Biochemist: The target is an M48 family metallopeptidase from Eggerthellaceae, possibly a single domain of it: MVEACVPPLVAAWEPIMGVRAGRLAYRNMTSRWGSCQPATGRICINVRLALYPPECLEYVVVHELCHLRERGHGQRFKDLMDTYMPDWRERRAKLR

The starting antibody Fv is: VH: QVQLQQSGPELVRPGASVKMSCKASGYSFSEYNIHWVKQRPGQALEWIGMIIPVFDTVTLNQKFRGKATLNVDKSSNTAYMQLSSLTSEDSAVYYCARNTVDGDYWGQGTTLTVSS VL: DIQMTQSPASLSASVGETVTITCRASENILDILTWYQQKQGKSPQLLVYNANNLAEGVPSRFSGSGSGTQFSLKINSLQPEDFGGYFCQHPGPSSYTFGGGTKLEVK

Predicted starting complex, target first:
Amino acid sequence: MVEACVPPLVAAWEPIMGVRAGRLAYRNMTSRWGSCQPATGRICINVRLALYPPECLEYVVVHELCHLRERGHGQRFKDLMDTYMPDWRERRAKLR
Amino acid sequence: QVQLQQSGPELVRPGASVKMSCKASGYSFSEYNIHWVKQRPGQALEWIGMIIPVFDTVTLNQKFRGKATLNVDKSSNTAYMQLSSLTSEDSAVYYCARNTVDGDYWGQGTTLTVSS
Amino acid sequence: DIQMTQSPASLSASVGETVTITCRASENILDILTWYQQKQGKSPQLLVYNANNLAEGVPSRFSGSGSGTQFSLKINSLQPEDFGGYFCQHPGPSSYTFGGGTKLEVK
């Protein structure tokens, strides 16, 4: 499910965000929903996202892609997220 | 080699419907969005909407709700757009496109003429 | 919805001249602005993404600049192949918005 859904989401968002992801990985993660290695573009997505509404998976994909533009979670990251996905905070809240 | 081959020109009467196609080759069809764009002669491009083939998920520009219907046939790697209740305002060239960050792939366009 | 206002609508110039085309967004879009070239009878081709990044294969005489609501595309030392249409676009997540376009004609 997650493995089939993430490549199309990445392909859809790359031109919007002006970024190119590297390798995609999928893991059962205990402490985070995803990760990004900015130097390589490697993005890992938590397979547990299959248990949540589809908009949550999309949010995590966009969040990790955003790290290809901005590494931290400061105001610049939030400004980018607000522009890319205005309702990102609502989607994040569903992941609790 | 990525290609988007669109169906041929259409001449239709007002009030009718038309269905045009966009056949994709050279890439994994289900992994990329297909966009549809309208361009009247001498006018700006208008985004109609997009479809994500793996999910059959459609996002439409509100202006085209009730006018355009987007579908895919994954077995033939073909996207379809149907336009209904045609008027002279619908006469235009219609493009399908697949966008990437470092390049775009556009069909050649389908010319629709709505004439009494 | 975000609106893109592009100017000028048409522009005449000679080979070797430098031209600038502008695009204004109705609200702050950071640097999320794309420029396309469209030659007569052909589909659009990508020139610039995220305001100032040249797409692969685009000559360095093209440059983009701006952020927020005000953006520019500059073409230095025009070549014969540069005449045609240009438009800006904001690639939003739920709505793609195009500028009105600029027709660049040979003087």
């Amino acid at each position: 499910m997650v493995e089939a859904c993430v490549p199309p989401l990445v392909a859809a968002w790359e031109p919007i965000m002006g970024v190119r992801a590297g390798r995609l990985a999928y893991r059962n993660m205990t402490s985070r929903w995803g990760s990004c290695q900015p130097a390589t573009g490697r993005i890992c997505i938590n397979v547990r996202l299959a248990l949540y509404p589809p908009e949550c998976l999309e949010y995590v994909v966009v969040h990790e892609l955003c790290h290809l533009r901005e590494r931290g979670h400061g105001q610049r990251f939030k400004d980018l997220m607000d522009t890319y996905m205005p309702d990102w905070r609502e989607r994040r809240a569903k992941l609790r | 080699q990525v290609q988007l081959q669109q169906s041929g020109p259409e001449l239709v009467r007002p009030g009718a419907s038309v269905k045009m196609s966009c056949k994709a080759s050279g890439y994994s069809f289900s992994e990329y969005n297909i966009h549809w764009v309208k361009q009247r002669p001498g006018q700006a491009l208008e985004w109609i909407g997009m479809i994500i083939p793996v999910f059959d998920t459609v996002t439409l520009n509100q202006k085209f709700r009730g006018k355009a219907t987007l579908n895919v046939d994954k077995s033939s790697n073909t996207a379809y757009m149907q336009l209904s209740s045609l008027t002279s305002e619908d006469s235009a060239v219609y493009y399908c496109a697949r966008n990437t960050v470092d390049g775009d792939y556009w069909g050649q366009g389908t010319t629709l003429t709505v004439s009494s | 919805d975000i609106q893109m206002t592009q100017s000028p609508a048409s522009l005449s110039a000679s080979v070797g001249e430098t031209v600038t085309i502008t695009c204004r967004a109705s609200e702050n879009i950071l640097d999320i602005l794309t420029w396309y070239q469209q030659k007569q009878g052909k589909s659009p081709q990508l020139l610039v993404y995220n305001a100032n990044n040249l797409a692969e294969g685009v000559p360095s005489r093209f440059s983009g600049s701006g952020s927020g609501t005000q953006f520019s595309l500059k073409i230095n030392s025009l070549q014969p192949e540069d005449f045609g249409g240009y438009f800006c676009q904001h690639p939003g997540p739920s709505s793609y918005t195009f500028g009105g376009g600029t027709k660049l004609e040979v003087k």

Structural biologist: All structures and outcomes here are computed rather than measured, with each mutation's effect inferred from the predicted interface.

Biochemist: Numbering each chain sequentially, what does VH Asp56→Gly do?

Structural biologist: Asp56, in CDR-H2, has no consistent contact with the target. The variant ranks lower and yields no reliable pose, so the starting design remains the parent. Contacts don't explain this, though glycine may loosen the loop.

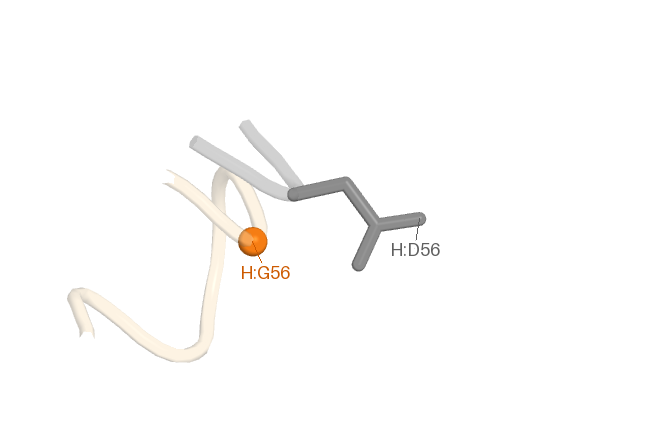
VH Asp56→Gly, with no target residue near enough to draw; close-ups show old side chains in gray, new ones in orange and target residues in blue. Here and below, any dashes link polar atoms that lie close in one sampled model; the text counts only contacts that most of the models share.

Biochemist: What about VH Val101→Asp/VL Asp31→Arg?

Structural biologist: Val101, in CDR-H3, lies against target Glu14, Gly18, Val19 and Arg20, while Asp31, in CDR-L1, forms a salt bridge with target Arg69. This variant ranks far lower, cannot be placed confidently and is dropped. Each mutation could bring like charges together, but the pair doesn't separate their effects.

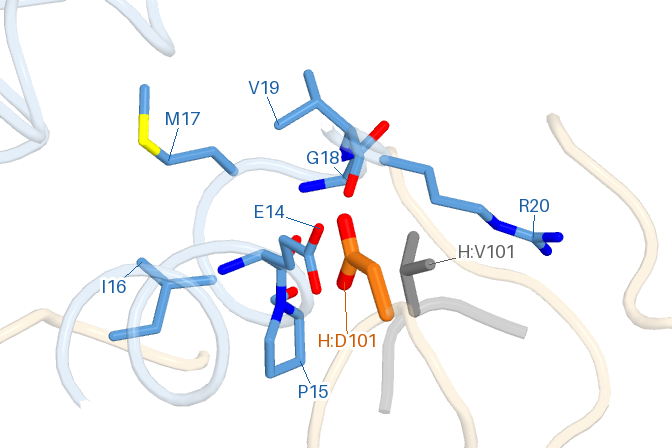
VH Val101→Asp, overlaid on the parent's pose, with target Glu14 through Arg20.

Biochemist: And VH Glu31→Met?

Structural biologist: Glu31, in CDR-H1, only grazes target Pro8 and Ala11. Methionine ranks higher and gives us a new parent. It rests against target Pro7 and Pro8, whose nonpolar rings probably suit it better than a carboxylate. Elsewhere, VL Tyr49 loses contact with target Gly18.

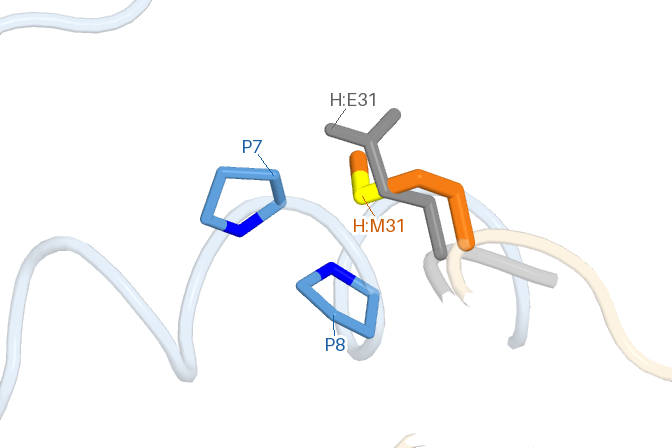
VH Glu31→Met beside target Pro7 and Pro8.

Biochemist: How does VH Phe55→Asn fare?

Structural biologist: This CDR-H2 ring covers target Cys5, Pro8 and Leu9. With asparagine the design ranks far lower, so phenylalanine stays. No dependable pose emerges; a small polar amide is presumably poor cover for that hydrophobic helical patch.

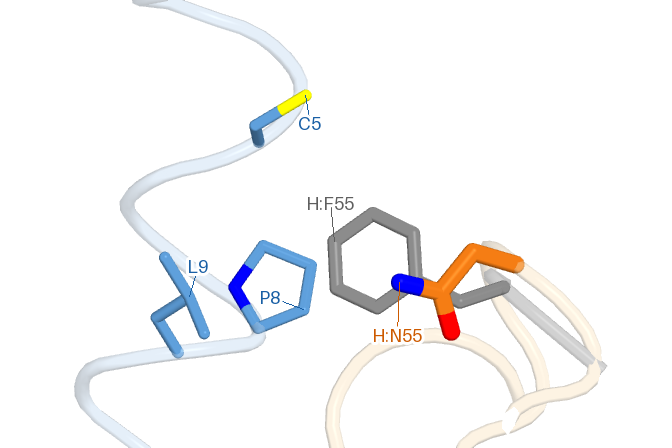
VH Phe55→Asn with target Cys5, Pro8 and Leu9.

Biochemist: Take VH Met31→Leu/VL Ala51→Thr.

Structural biologist: Met31 touches target Pro7 and Pro8, while Ala51, in CDR-L2, has no regular partner. The ranking is about the same, and the parent is kept. Leu31 touches only Pro8, and Thr51 stays off the target. VH position 31 seems to accept either nonpolar side chain.

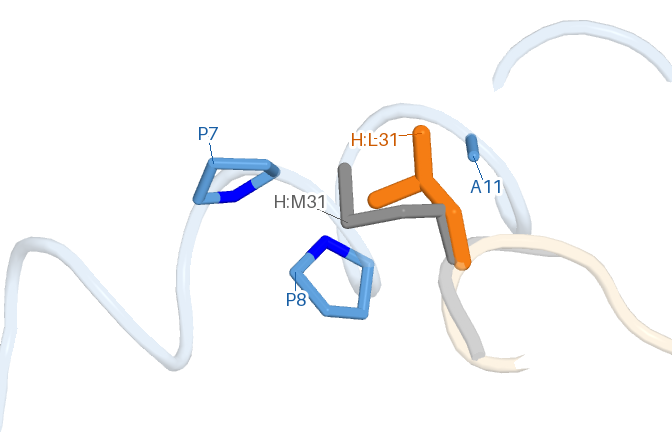
VH Met31→Leu near target Pro7, Pro8 and Ala11.

Biochemist: What happens with VL Pro91→Tyr?

Structural biologist: Pro91, in CDR-L3, brushes target Pro15 and Ile16. Tyrosine ranks far lower, without a trustworthy pose, and is discarded. Its ring may not fit, or the loop may need proline's constrained backbone.

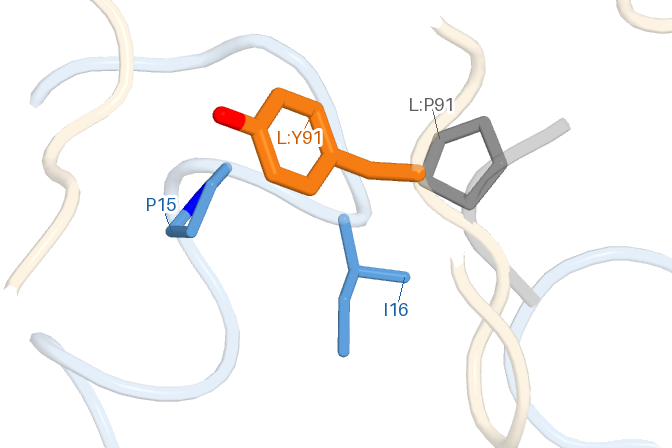
VL Pro91→Tyr with target Pro15 and Ile16.

Biochemist: And VL Asp31→Arg on its own?

Structural biologist: Asp31 still pairs with target Arg69. Reversing its charge leaves the ranking essentially level, and we keep the parent. Arg31 finds no lasting partner, and other contacts shift, with VH Met50 reaching target Ala12 and VH Met31 leaving Pro8. The bridge appears dispensable, which points to VH Val101→Asp as the likelier problem in the earlier pair, although the parent differed.

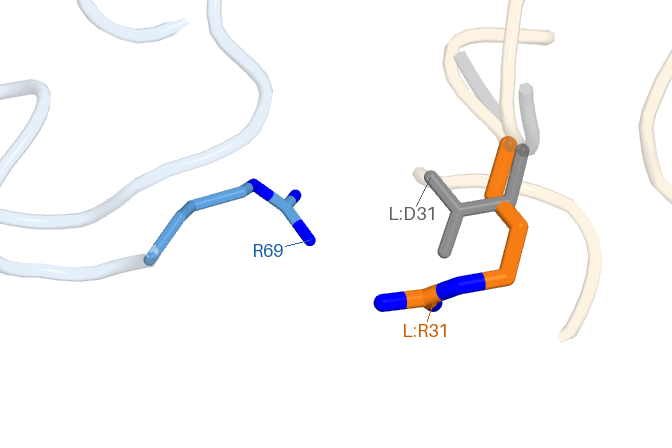
VL Asp31→Arg near target Arg69, with the parent overlaid on the variant's pose.

Biochemist: What does VH Val101→Leu do?

Structural biologist: In this parent, valine contacts target Pro15, Gly18, Val19 and Arg20. Leucine ranks far higher and is carried forward. It meets Glu14, Pro15, Gly18 and Arg20, where a target helix runs into a loop. The longer hydrophobic side chain probably fills that corner better. Meanwhile VL Pro91 settles against target Pro15, and VL Leu30 loses Leu80.

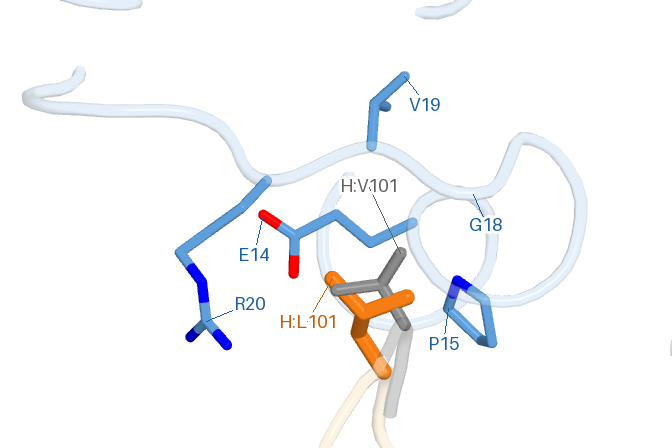
VH Val101→Leu among target Glu14, Pro15, Gly18, Val19 and Arg20.

Biochemist: How about VH Phe55→Leu/Asp102→Glu?

Structural biologist: Phe55 covers target Cys5, Pro8 and Leu9, and Asp102, in CDR-H3, bridges to target Arg20. Together the mutations rank far lower, and neither is kept. Glu102 preserves the bridge, while Leu55 retains Cys5 and Leu9 but loses Pro8. Losing the ring would fit the asparagine result, but glutamate's extra length could also be responsible.

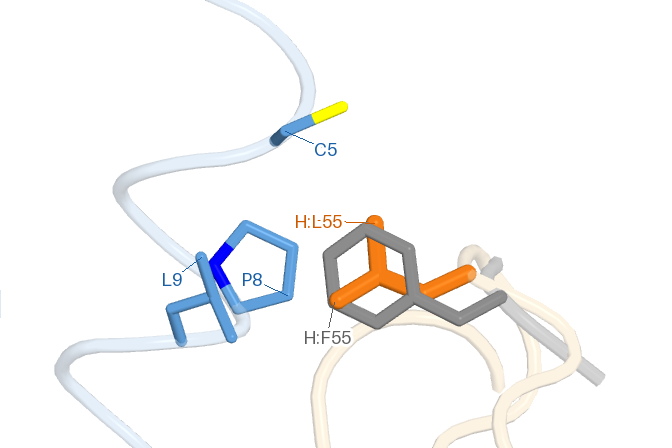
VH Phe55→Leu with target Cys5, Pro8 and Leu9.

Biochemist: And VH Thr57→Arg?

Structural biologist: Thr57, in CDR-H2, makes no persistent contact. The variant ranks higher and becomes the parent. Arginine forms a salt bridge with target Glu58, so its length and positive charge likely recruit a partner beyond threonine's reach.

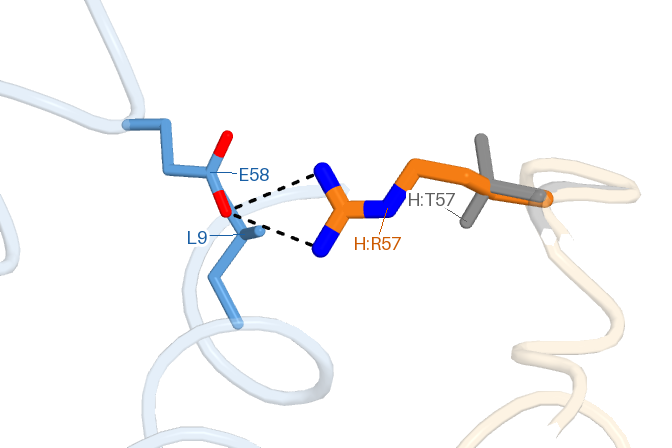
VH Thr57→Arg with target Leu9 and Glu58.

Biochemist: What comes of VH Ile52→Val/Arg57→Phe?

Structural biologist: Ile52, also in CDR-H2, sits against target Ala12, and Arg57 pairs with Glu58. The combination ranks far lower, so the parent stands. Neither new residue holds a contact, and VL Ile32 slips off target Ile16 and Met17. Valine may be too short, and phenylalanine cannot form a salt bridge; either loss could matter.

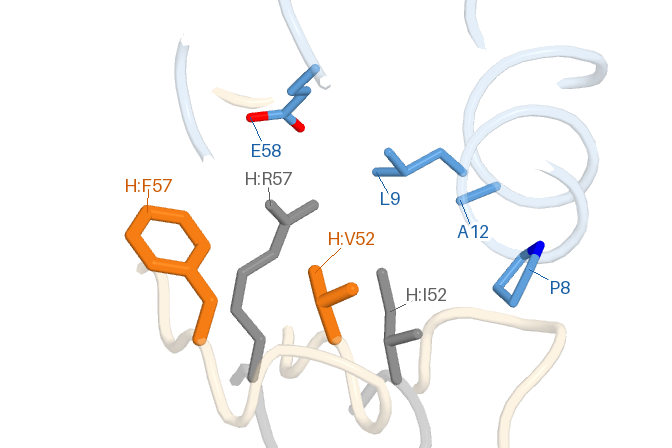
VH Ile52→Val/Arg57→Phe with target Pro8, Leu9, Ala12 and Glu58.

Biochemist: Consider VL Asp31→Gly/Pro91→Asp.

Structural biologist: Asp31 bridges to target Arg69, and Pro91 now leans on target Pro15 and Ile16. Far lower is where this variant ranks, with no credible pose, and it is set aside. Since VL position 31 tolerated arginine, I suspect replacing proline with a charge beside nonpolar residues, though glycine could also unsettle CDR-L1.

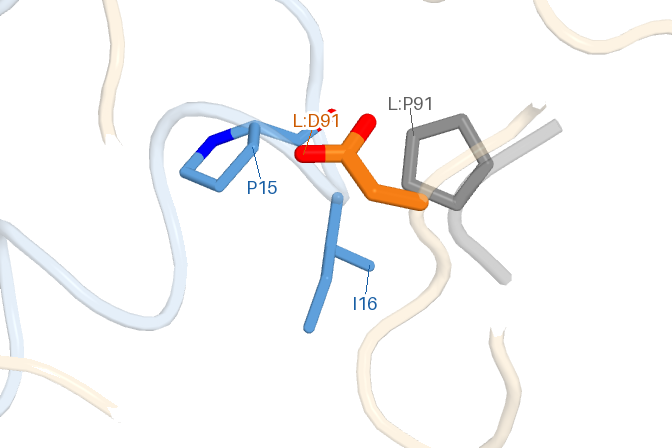
VL Pro91→Asp, overlaid on the parent's pose, with target Pro15 and Ile16.

Biochemist: What about VH Ser30→Thr/Ile52→Leu?

Structural biologist: Ser30, in CDR-H1, skims target Pro8, and Ile52 contacts Ala12. The pair ranks higher, and both enter the parent. Yet Thr30 has no stable contact, Leu52 only grazes Pro8 and Ala12, and VL Ile32 and Pro91 lose target Gly18 and Ile16, respectively. The contacts don't explain the gain, and neither mutation can be credited alone.

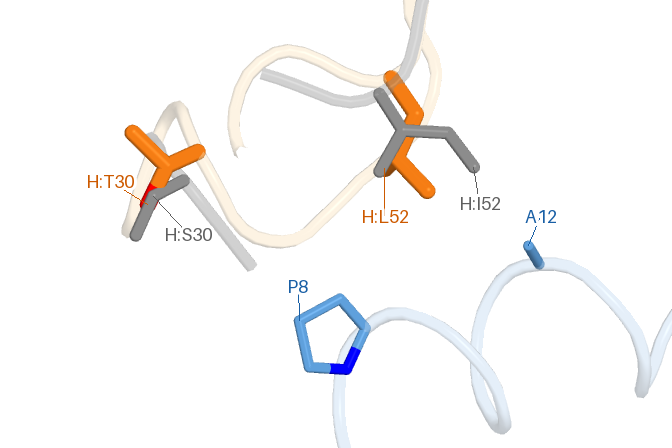
VH Ser30→Thr/Ile52→Leu near target Pro8 and Ala12.

Biochemist: And VL Leu30→Met?

Structural biologist: Leu30, in CDR-L1, lies along target Arg69. The ranking hardly moves, so leucine stays. Methionine keeps that contact and adds target Leu80, while VL Pro91 regains Ile16. Extra contact here apparently adds little.

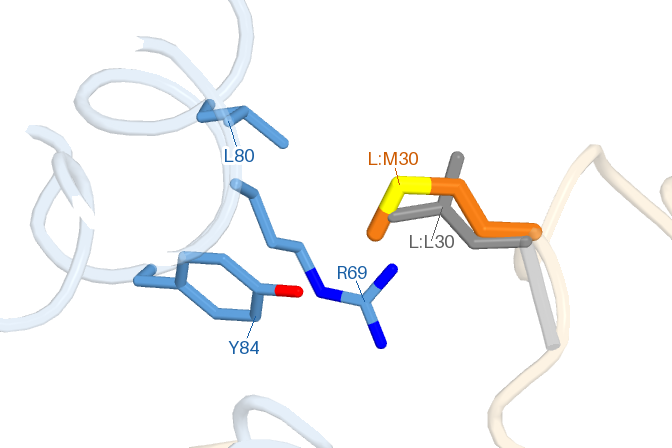
VL Leu30→Met with target Arg69, Leu80 and Tyr84.

Biochemist: How does VL Ile32→Tyr do?

Structural biologist: Ile32, also in CDR-L1, nestles against target Ile16 and Met17. Tyrosine ranks lower and isn't kept. It touches target Met17, Arg69 and Tyr84, hydrogen bonding to Tyr84 and the Met17 backbone, but loses Ile16. Those polar bonds may not repay the loss of a compact hydrophobic fit.

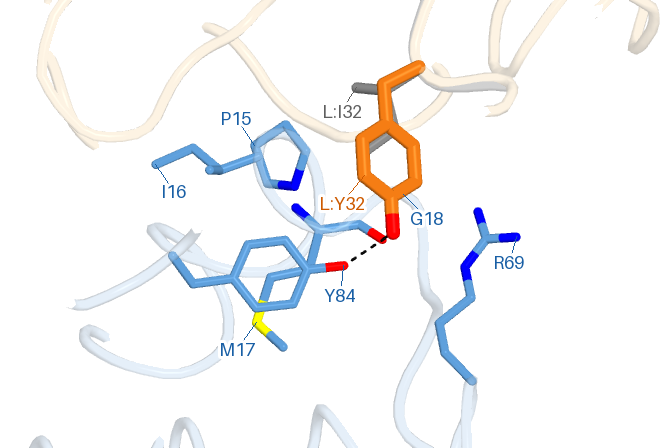
VL Ile32→Tyr with target Pro15 through Gly18, Arg69 and Tyr84.

Biochemist: Which design is best overall?

Structural biologist: The one carrying VH Ser30→Thr/Glu31→Met/Ile52→Leu/Thr57→Arg/Val101→Leu, with VL unchanged. It ranks far higher than the start, and its predicted interface is confident: VH: QVQLQQSGPELVRPGASVKMSCKASGYSFTMYNIHWVKQRPGQALEWIGMILPVFDRVTLNQKFRGKATLNVDKSSNTAYMQLSSLTSEDSAVYYCARNTLDGDYWGQGTTLTVSS VL: DIQMTQSPASLSASVGETVTITCRASENILDILTWYQQKQGKSPQLLVYNANNLAEGVPSRFSGSGSGTQFSLKINSLQPEDFGGYFCQHPGPSSYTFGGGTKLEVK

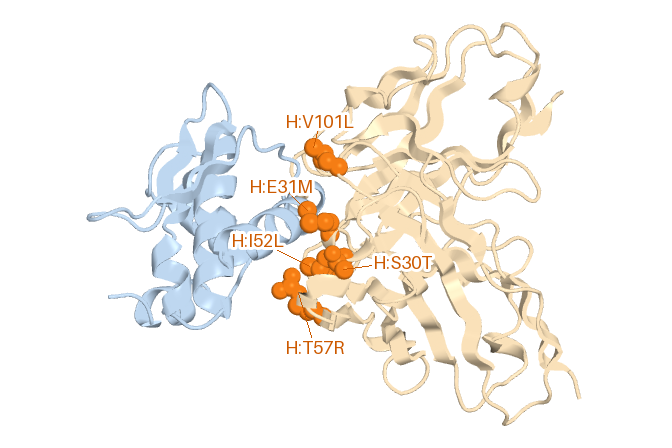
The final complex, with the target pale blue, the binder pale orange and side chains that differ from the start as orange spheres.

Biochemist: So what does this target want from a binder?

Structural biologist: The predictions favor nonpolar coverage of the target's helical stretch from Cys5 to Met17 and the loop after it. In VH, that means methionine or leucine at 31 against Pro8, phenylalanine at 55 over Cys5 and Leu9, and especially leucine at 101 between Glu14 and Arg20. In VL, they favor keeping the compact Ile32 and Pro91 against target Pro15 to Met17.

Among the salt bridges, VH Arg57 with target Glu58 has the clearest support. VH Asp102 with Arg20 is retained but never tested alone, and VL Asp31 with Arg69 looks optional.

The predictions disfavor glycine at VH 56, asparagine at VH 55, tyrosine at VL 32 or 91, and probably aspartate at VH 101 or VL 91. Added contacts alone don't ensure a higher ranking.